Client: The target is an archaeal PRC-barrel domain-containing protein, possibly just one domain of it. Its site is a set of strands bordered by short helices and loops.

Target: MLNTKNLNSVQGLSVYTDAGEFFGIIEEAILHTNKVDSWKVKATTRSYLSRAMPGAKGVILPHHHIKAIGDVVIISRAAAPIMTEE

Starting nanobody: QVQLVESGGGLVQPGGSLRLSCAASGSISSENIMGWYRQAPGKQRELVAHITPYGYTEYADSVKGRFTISRDNAKNTVYLQMNSLKPEDTAVYYCNESPLGVYFDSGLGGLGYGSWGQGTQVTVSS

Structure prediction before any mutation:
């Protein structure tokens, strides 16, 4: 089954972990050679990234960790930084 | 769990070159970002360079054109070739492995997550 997306339609999508946690927002794709290498995912005030990595503006996420791209982006929870309980 | 061991540090004259190696033991995923950080005395650890599983690289502005990061997935090793070394490059250099990278200028330098080596000292002095 084929599922296609335009890169412009992915920019700005919400990213969730496969555990349902709001992770961040797709900022842009990084292309290397002839394929998608990774994604810039920016932190927002209430995102997982802001809680797990206070002060971080965003992360670079290798494409391999993306499980699905639809109305939202789903990533593997294993790729998310471990959150401290403080 | 990954263990990382850095080597290749030492004392070198300004303008000289060094090649750092980071050998990973245990299972290291080809899906992870490998990075080199450095920490000078009295300063916070800063990201120097990182490389994605697919070979995309980014560098701190202060080292662009002088340093080159590379990886050999068959040997579970990442390298940092450092050319045209300056006294400002003096620091302990740390290898890092993480599922994700951080933006440069984030201020945190990736501290507190991923796997880290013990560090190797690089000293640039006459």
């Amino acid at each position: 089954m084929l599922n296609t997306k335009n890169l412009n339609s992915v920019q700005g999508l919400s990213v969730y972990t496969d555990a349902g946690e709001f992770f961040g927002i797709i900022e842009e794709a990084i292309l290397h050679t002839n394929k998608v290498d990774s994604w810039k995912v920016k932190a927002t005030t209430r995102s997982y990234l802001s809680r797990a990595m206070p002060g971080a503006k965003g992360v670079i996420l290798p494409h391999h960790h993306i499980k699905a791209i639809g109305d939202v982006v789903i990533i593997s929870r294993a790729a998310a930084p471990i959150m401290t309980e403080e | 769990q990954v263990q990382l061991v850095e080597s290749g540090g030492g004392l070198v004259q300004p303008g000289g070159s060094l090649r750092l190696s980071c050998a990973a033991s245990g299972s290291i995923s080809s899906e992870n970002i490998m990075g080199w950080y450095r920490q000078a005395p009295g300063k916070q650890r800063e990201l120097v360079a990182h490389i994605t599983p697919y070979g995309y690289t980014e560098y701190a502005d202060s080292v662009k054109g002088r340093f080159t990061i590379s990886r050999d997935n068959a040997k579970n090793t990442v390298y940092l070739q450092m050319n045209s070394l300056k006294p400002e490059d003096t620091a302990v250099y740390y290898c890092n492995e993480s599922p994700l990278g951080v933006y440069f200028d984030s201020g945190l330098g990736g501290l507190g997550y991923g796997s880290w080596g013990q560090g190797t000292q690089v000293t640039v002095s006459s």

Consultant: Every structure and binding change here is a computational prediction, not an observation. Numbering runs sequentially along each chain, without an antibody scheme.

Client: What happens in the first trial, with I33L in CDR1 and Y56G in CDR2?

Consultant: The pair is predicted to be harmful. Binder Leu33 keeps target Pro62 but loses Ile60. Gly56 trades the ring's packing against target Ile30, His32 and Asp37 for a backbone hydrogen bond to Asp37, probably covering too little surface. The start remains the baseline.

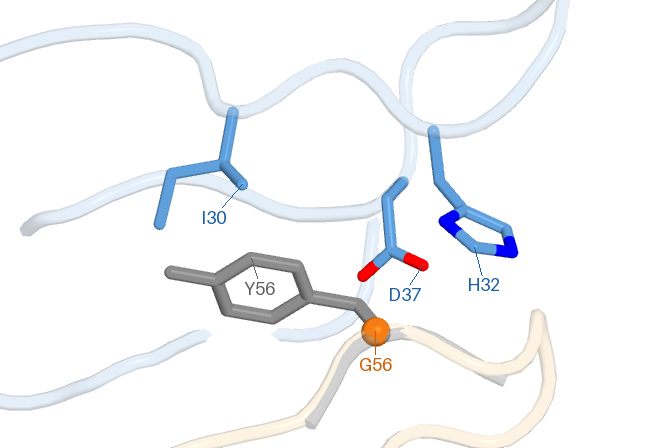
Y56G, with the old side chain gray, the new residue orange, and target Ile30, His32 and Asp37 blue. Only one of the repeated predictions is pictured each time, with dashes for its possible hydrogen bonds; the description keeps to bonds found in a majority of the models.

Client: And E31K and Y56L, with L100G in CDR3?

Consultant: These are predicted to be helpful, and become the baseline. Binder Asn32 and the backbone of Lys31 gain hydrogen bonds to target His65, while Leu56 still covers target His32 and Asp37. That may outweigh the packing Gly100 gives up on target Val59 and Pro81.

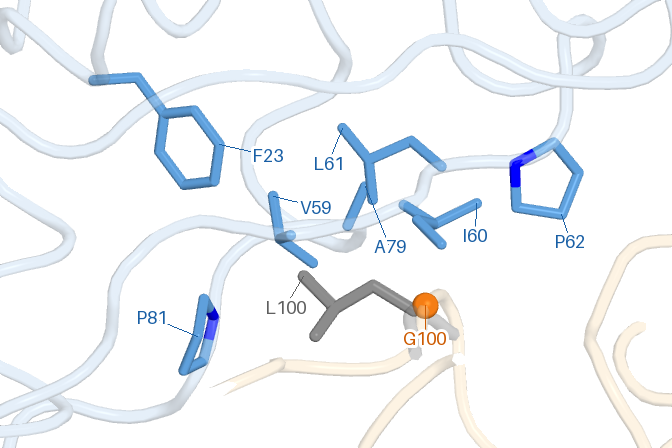
L100G beside target Val59, Leu61 and Pro81.

Client: What about P99L and Y103I, both in CDR3?

Consultant: They are predicted to be very harmful. Leu99 loses proline's packing and backbone hydrogen bond with target His65. Ile103 preserves backbone pairing with target Lys57 and Gly58 but lets go of Glu27 and Lys40. Either loss could matter.

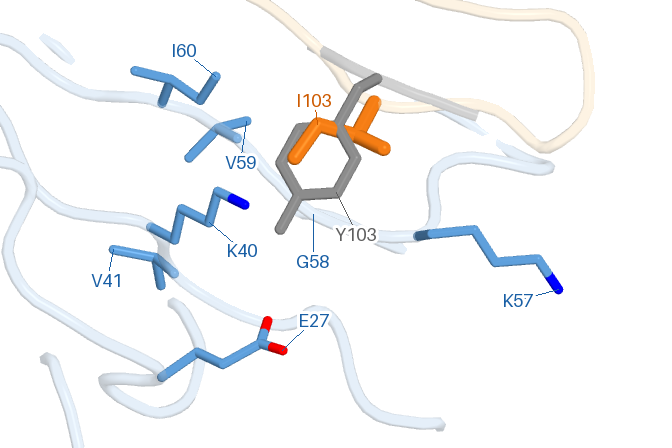
Y103I near target Glu27, Lys40 and Gly58.

Client: Suppose P99L comes with K31I instead?

Consultant: That is predicted to be severely harmful. Both original residues engage target His65, but the variant has no reliable pose, so its contacts are unknown.

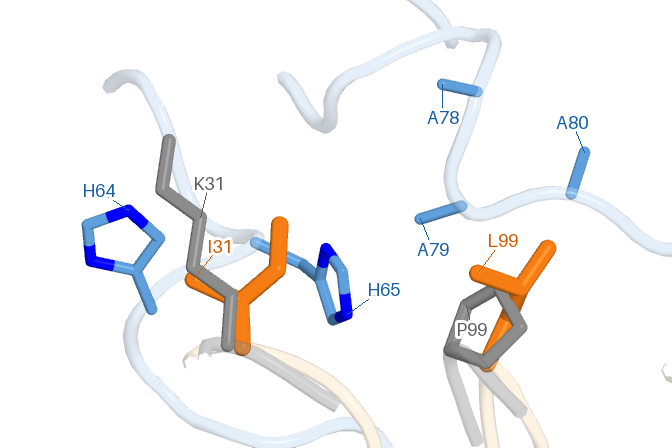
P99L and K31I around target His64, His65 and Ala79.

Client: How do T52L, G55D and G100L fare?

Consultant: The set is predicted to be strongly harmful. Leu52 lacks the hydroxyl for threonine's hydrogen bond to target Asp37, and binder Asp55 finds no lasting partner. Leu100 adds hydrophobic contact with target Val59, Leu61 and Pro81 without rescuing the design.

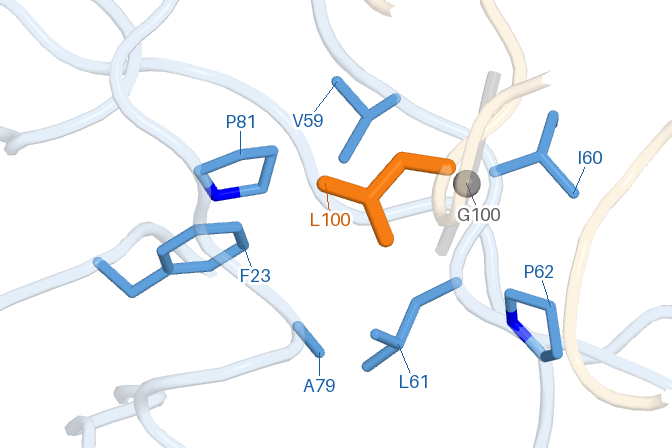
G100L facing target Val59, Leu61 and Pro81.

Client: And P99V with S106D?

Consultant: Together they are predicted to be very harmful. Val99 still rests against target His65 and Ala79, but its backbone bond to His65 disappears. Binder Asp106 makes no stable contact. Proline's ring may hold the loop in the shape that bond needs.

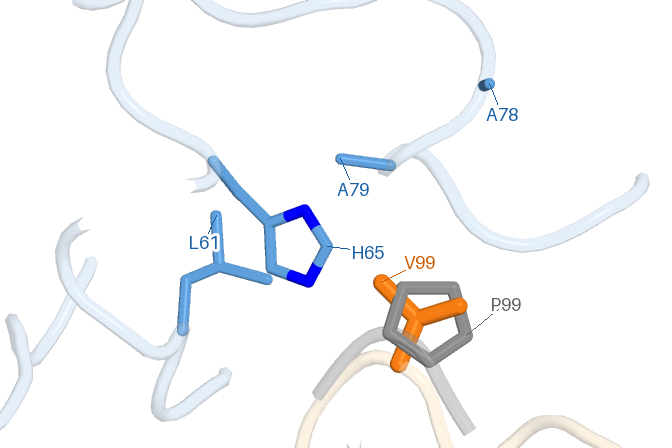
P99V beside target His65 and Ala79.

Client: What comes of L56Y, Y103L and D105V?

Consultant: This trial is predicted to be highly harmful. Leu103 abandons the backbone pairing and sits against target Met53, Ala56 and Val59. The binder shifts, and its Lys31 and Asn32 lose their bonds to target His65. Tyr56 exchanges target His32 and Asp37 for Ile30, while Val105 only grazes the surface.

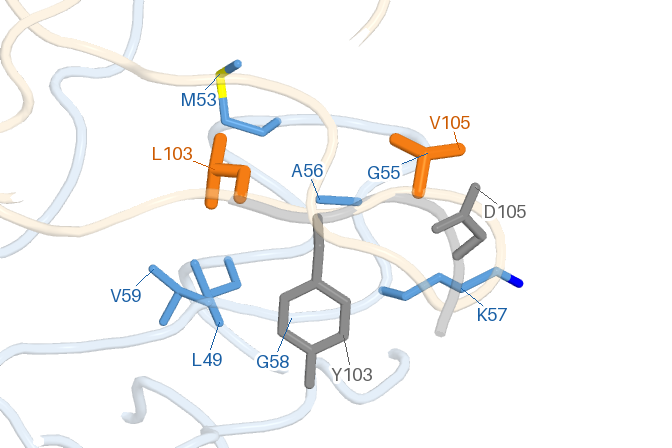
Y103L and D105V near target Met53, Ala56, Lys57 and Val59.

Client: How about G55S, F104V, S106D and Y113N?

Consultant: They are predicted to be strongly harmful. Val104 loses phenylalanine's packing on target Gly55 and Ala56, and Asn113 loses target Val59 while keeping Pro81. Binder Ser55 changes little. Lost aromatic surface may outweigh Asp106's new hydrogen bond to the backbone of target Lys57.

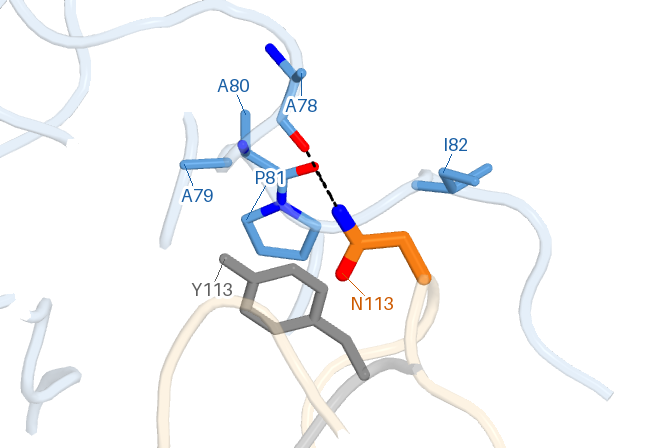
Y113N near target Ala80, Pro81 and Ile82, with the old binder overlaid on the new pose.

Client: And Y54V, D105H and Y113K?

Consultant: That combination is predicted to be severely harmful. It removes the tyrosines that hydrogen-bond to target His64 and the Ala79 backbone. No dependable pose emerges, so the cause stays uncertain.

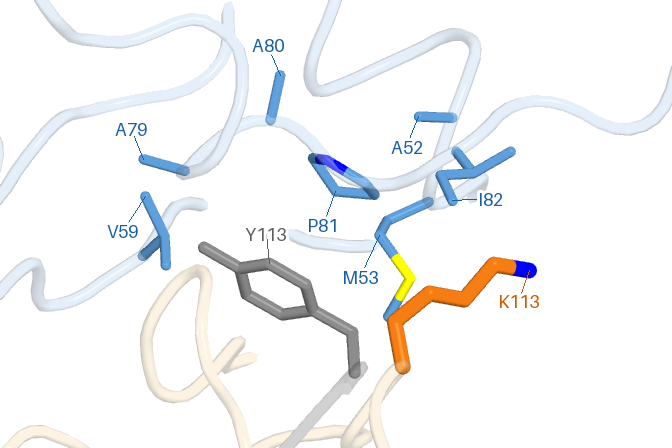
Y113K beside target Val59, Ala79 and Pro81.

Client: What do T52K, L56F, G101S and Y103D do?

Consultant: They are predicted to be very harmful, and the binder cannot be placed with confidence. One possible cause is putting aspartate's charge where tyrosine covered the target's hydrophobic Val59 and Ile60. Another is losing Thr52's bond to target Asp37.

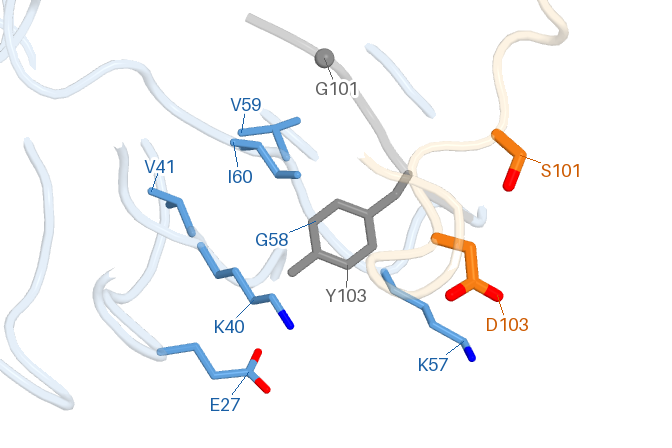
Y103D and G101S along target Gly58, Val59 and Ile60.

Client: What about Y103F and Y113G?

Consultant: The pair is predicted to be highly harmful. Phe103 retains backbone pairing but, lacking a hydroxyl, drops the bond to target Glu27. Gly113 vacates target Val59, Ala79 and Pro81. Binder Tyr54 also loses its hydrogen bonds to target His64, so the damage may be distributed.

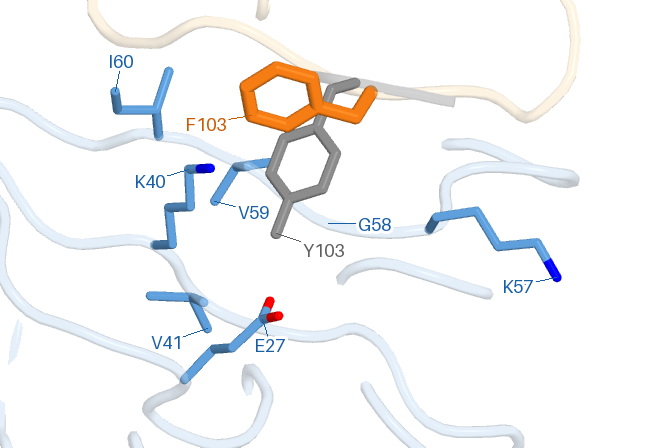
Y103F near target Glu27, Val59 and Ile60.

Client: And P99D with Y103L?

Consultant: This is predicted to be harmful. Asp99 keeps the backbone bond to target His65 but not proline's packing. Leu103 again loses backbone pairing as the pose shifts, and the CDR1 bonds to target His65 break.

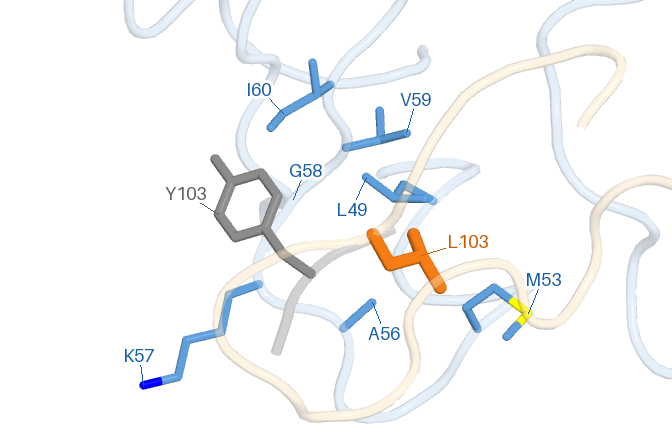
Y103L beside target Met53, Ala56 and Val59.

Client: How do L56R and L111M fare?

Consultant: They are predicted to be helpful, and both enter the baseline. Arg56 keeps leucine's packing, extends it to target Ile30, and forms a salt bridge with target Asp37. Its long, positively tipped side chain is the likelier contributor, since binder position 111 has no steady contact before or after.

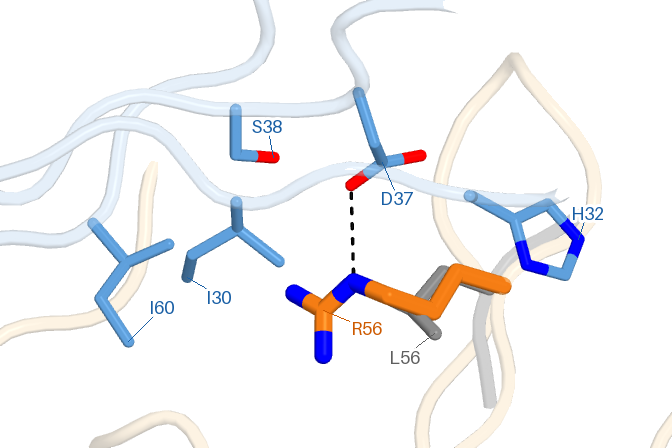
L56R with target Ile30, His32 and Asp37.

Client: What follows from T52D, G100Q and F104P?

Consultant: These edits are predicted to be severely harmful. With no trustworthy pose, explanations are guesses: Asp52 could repel target Asp37, and Pro104 removes the aromatic ring lying over target Gly55 and Ala56.

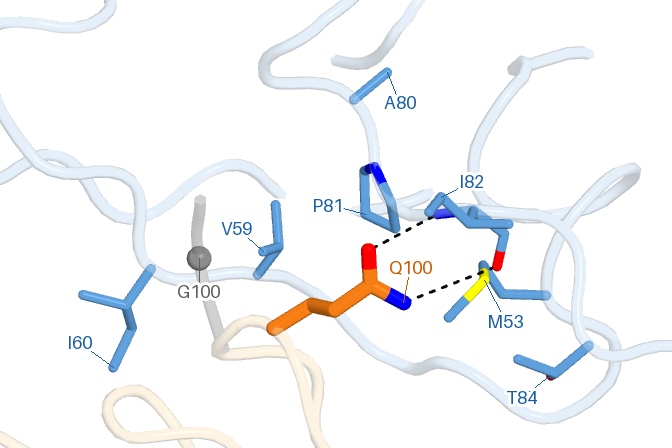
G100Q near target Val59, Ile60 and Pro81.

Client: And G100L with Y103I?

Consultant: That is predicted to be very harmful. Leu100 presses against target Phe23, Val59 and Leu61, while Ile103 lacks tyrosine's bonds to target Glu27, Lys57 and Gly58. Isoleucine kept the backbone pairing earlier, so bulk at binder position 100 may be displacing the loop.

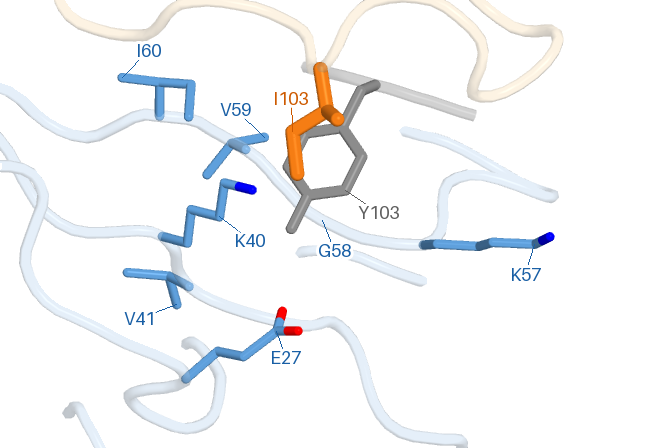
Y103I along target Lys57, Gly58, Val59 and Ile60.

Client: What about P53V, Y54V and G101N?

Consultant: They are predicted to be harmful. Val53 leaves target Pro62, and the shorter Val54 touches target His32 and Asp37 but no longer reaches His64. Asn101 keeps its backbone bond to target Ile60, which suggests the cost lies in CDR2.

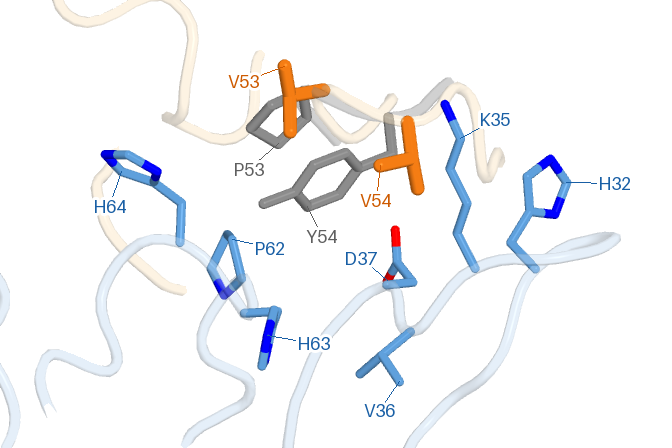
Y54V and P53V near target Asp37, Pro62 and His64.

Client: And G101T, Y103I, F104T and D105A?

Consultant: The group is predicted to be helpful, and is carried forward. Thr101 and Ile103 preserve backbone pairing with target Ile60, Lys57 and Gly58, although the Glu27 bond goes. Binder Thr104 and Ala105 merely brush the target. Meanwhile Val102 and Met111 gain packing on target Ala56, and Tyr113 on target Met53. The loop may settle more snugly, but no single edit can be credited.

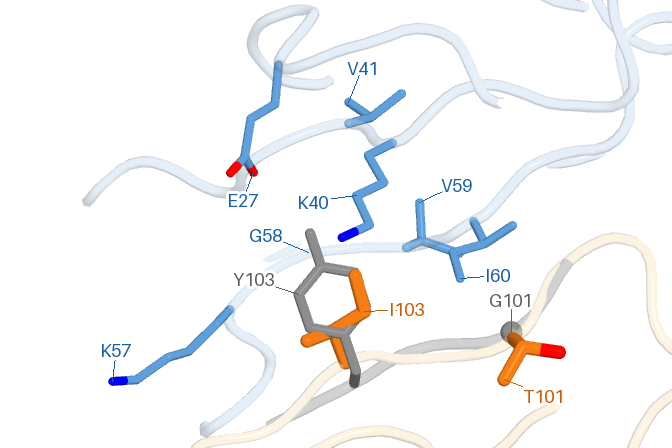
Y103I and G101T against target Lys40, Gly58, Val59 and Ile60.

Client: Which design is best overall?

Consultant: This baseline, predicted to bind far better than the start. It carries E31K, Y56R, L100G, G101T, Y103I, F104T, D105A and L111M.

Final nanobody: QVQLVESGGGLVQPGGSLRLSCAASGSISSKNIMGWYRQAPGKQRELVAHITPYGRTEYADSVKGRFTISRDNAKNTVYLQMNSLKPEDTAVYYCNESPGTVITASGLGGMGYGSWGQGTQVTVSS

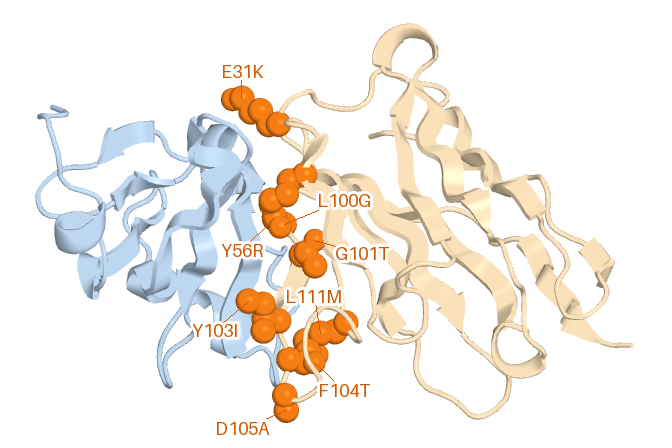
The final complex, with the target pale blue, the binder pale orange, and side chains differing from the start as orange spheres.

Client: So what does this target want from a binder?

Consultant: The predictions favor a CDR3 whose backbone, at positions 101 and 103, pairs with the target strand from Lys57 to Ile60. Tyrosine or isoleucine can serve at 103, depending on its neighbors. Nearby they favor rigid Pro99 against target His65, tiny Gly100, and aromatic Tyr113 over target Met53 and Pro81.

In CDR1, the favored Lys31 and Asn32 hydrogen-bond to target His65. In CDR2, Thr52's hydroxyl and Arg56's positive charge meet target Asp37, while Pro53 and Tyr54 cover target Pro62 and His64.

The predictions argue against leucine at binder position 103, bulk at 100, and replacing Thr52, Tyr54, Pro99 or Tyr113. Because the edits always come in groups, each preference remains an inference.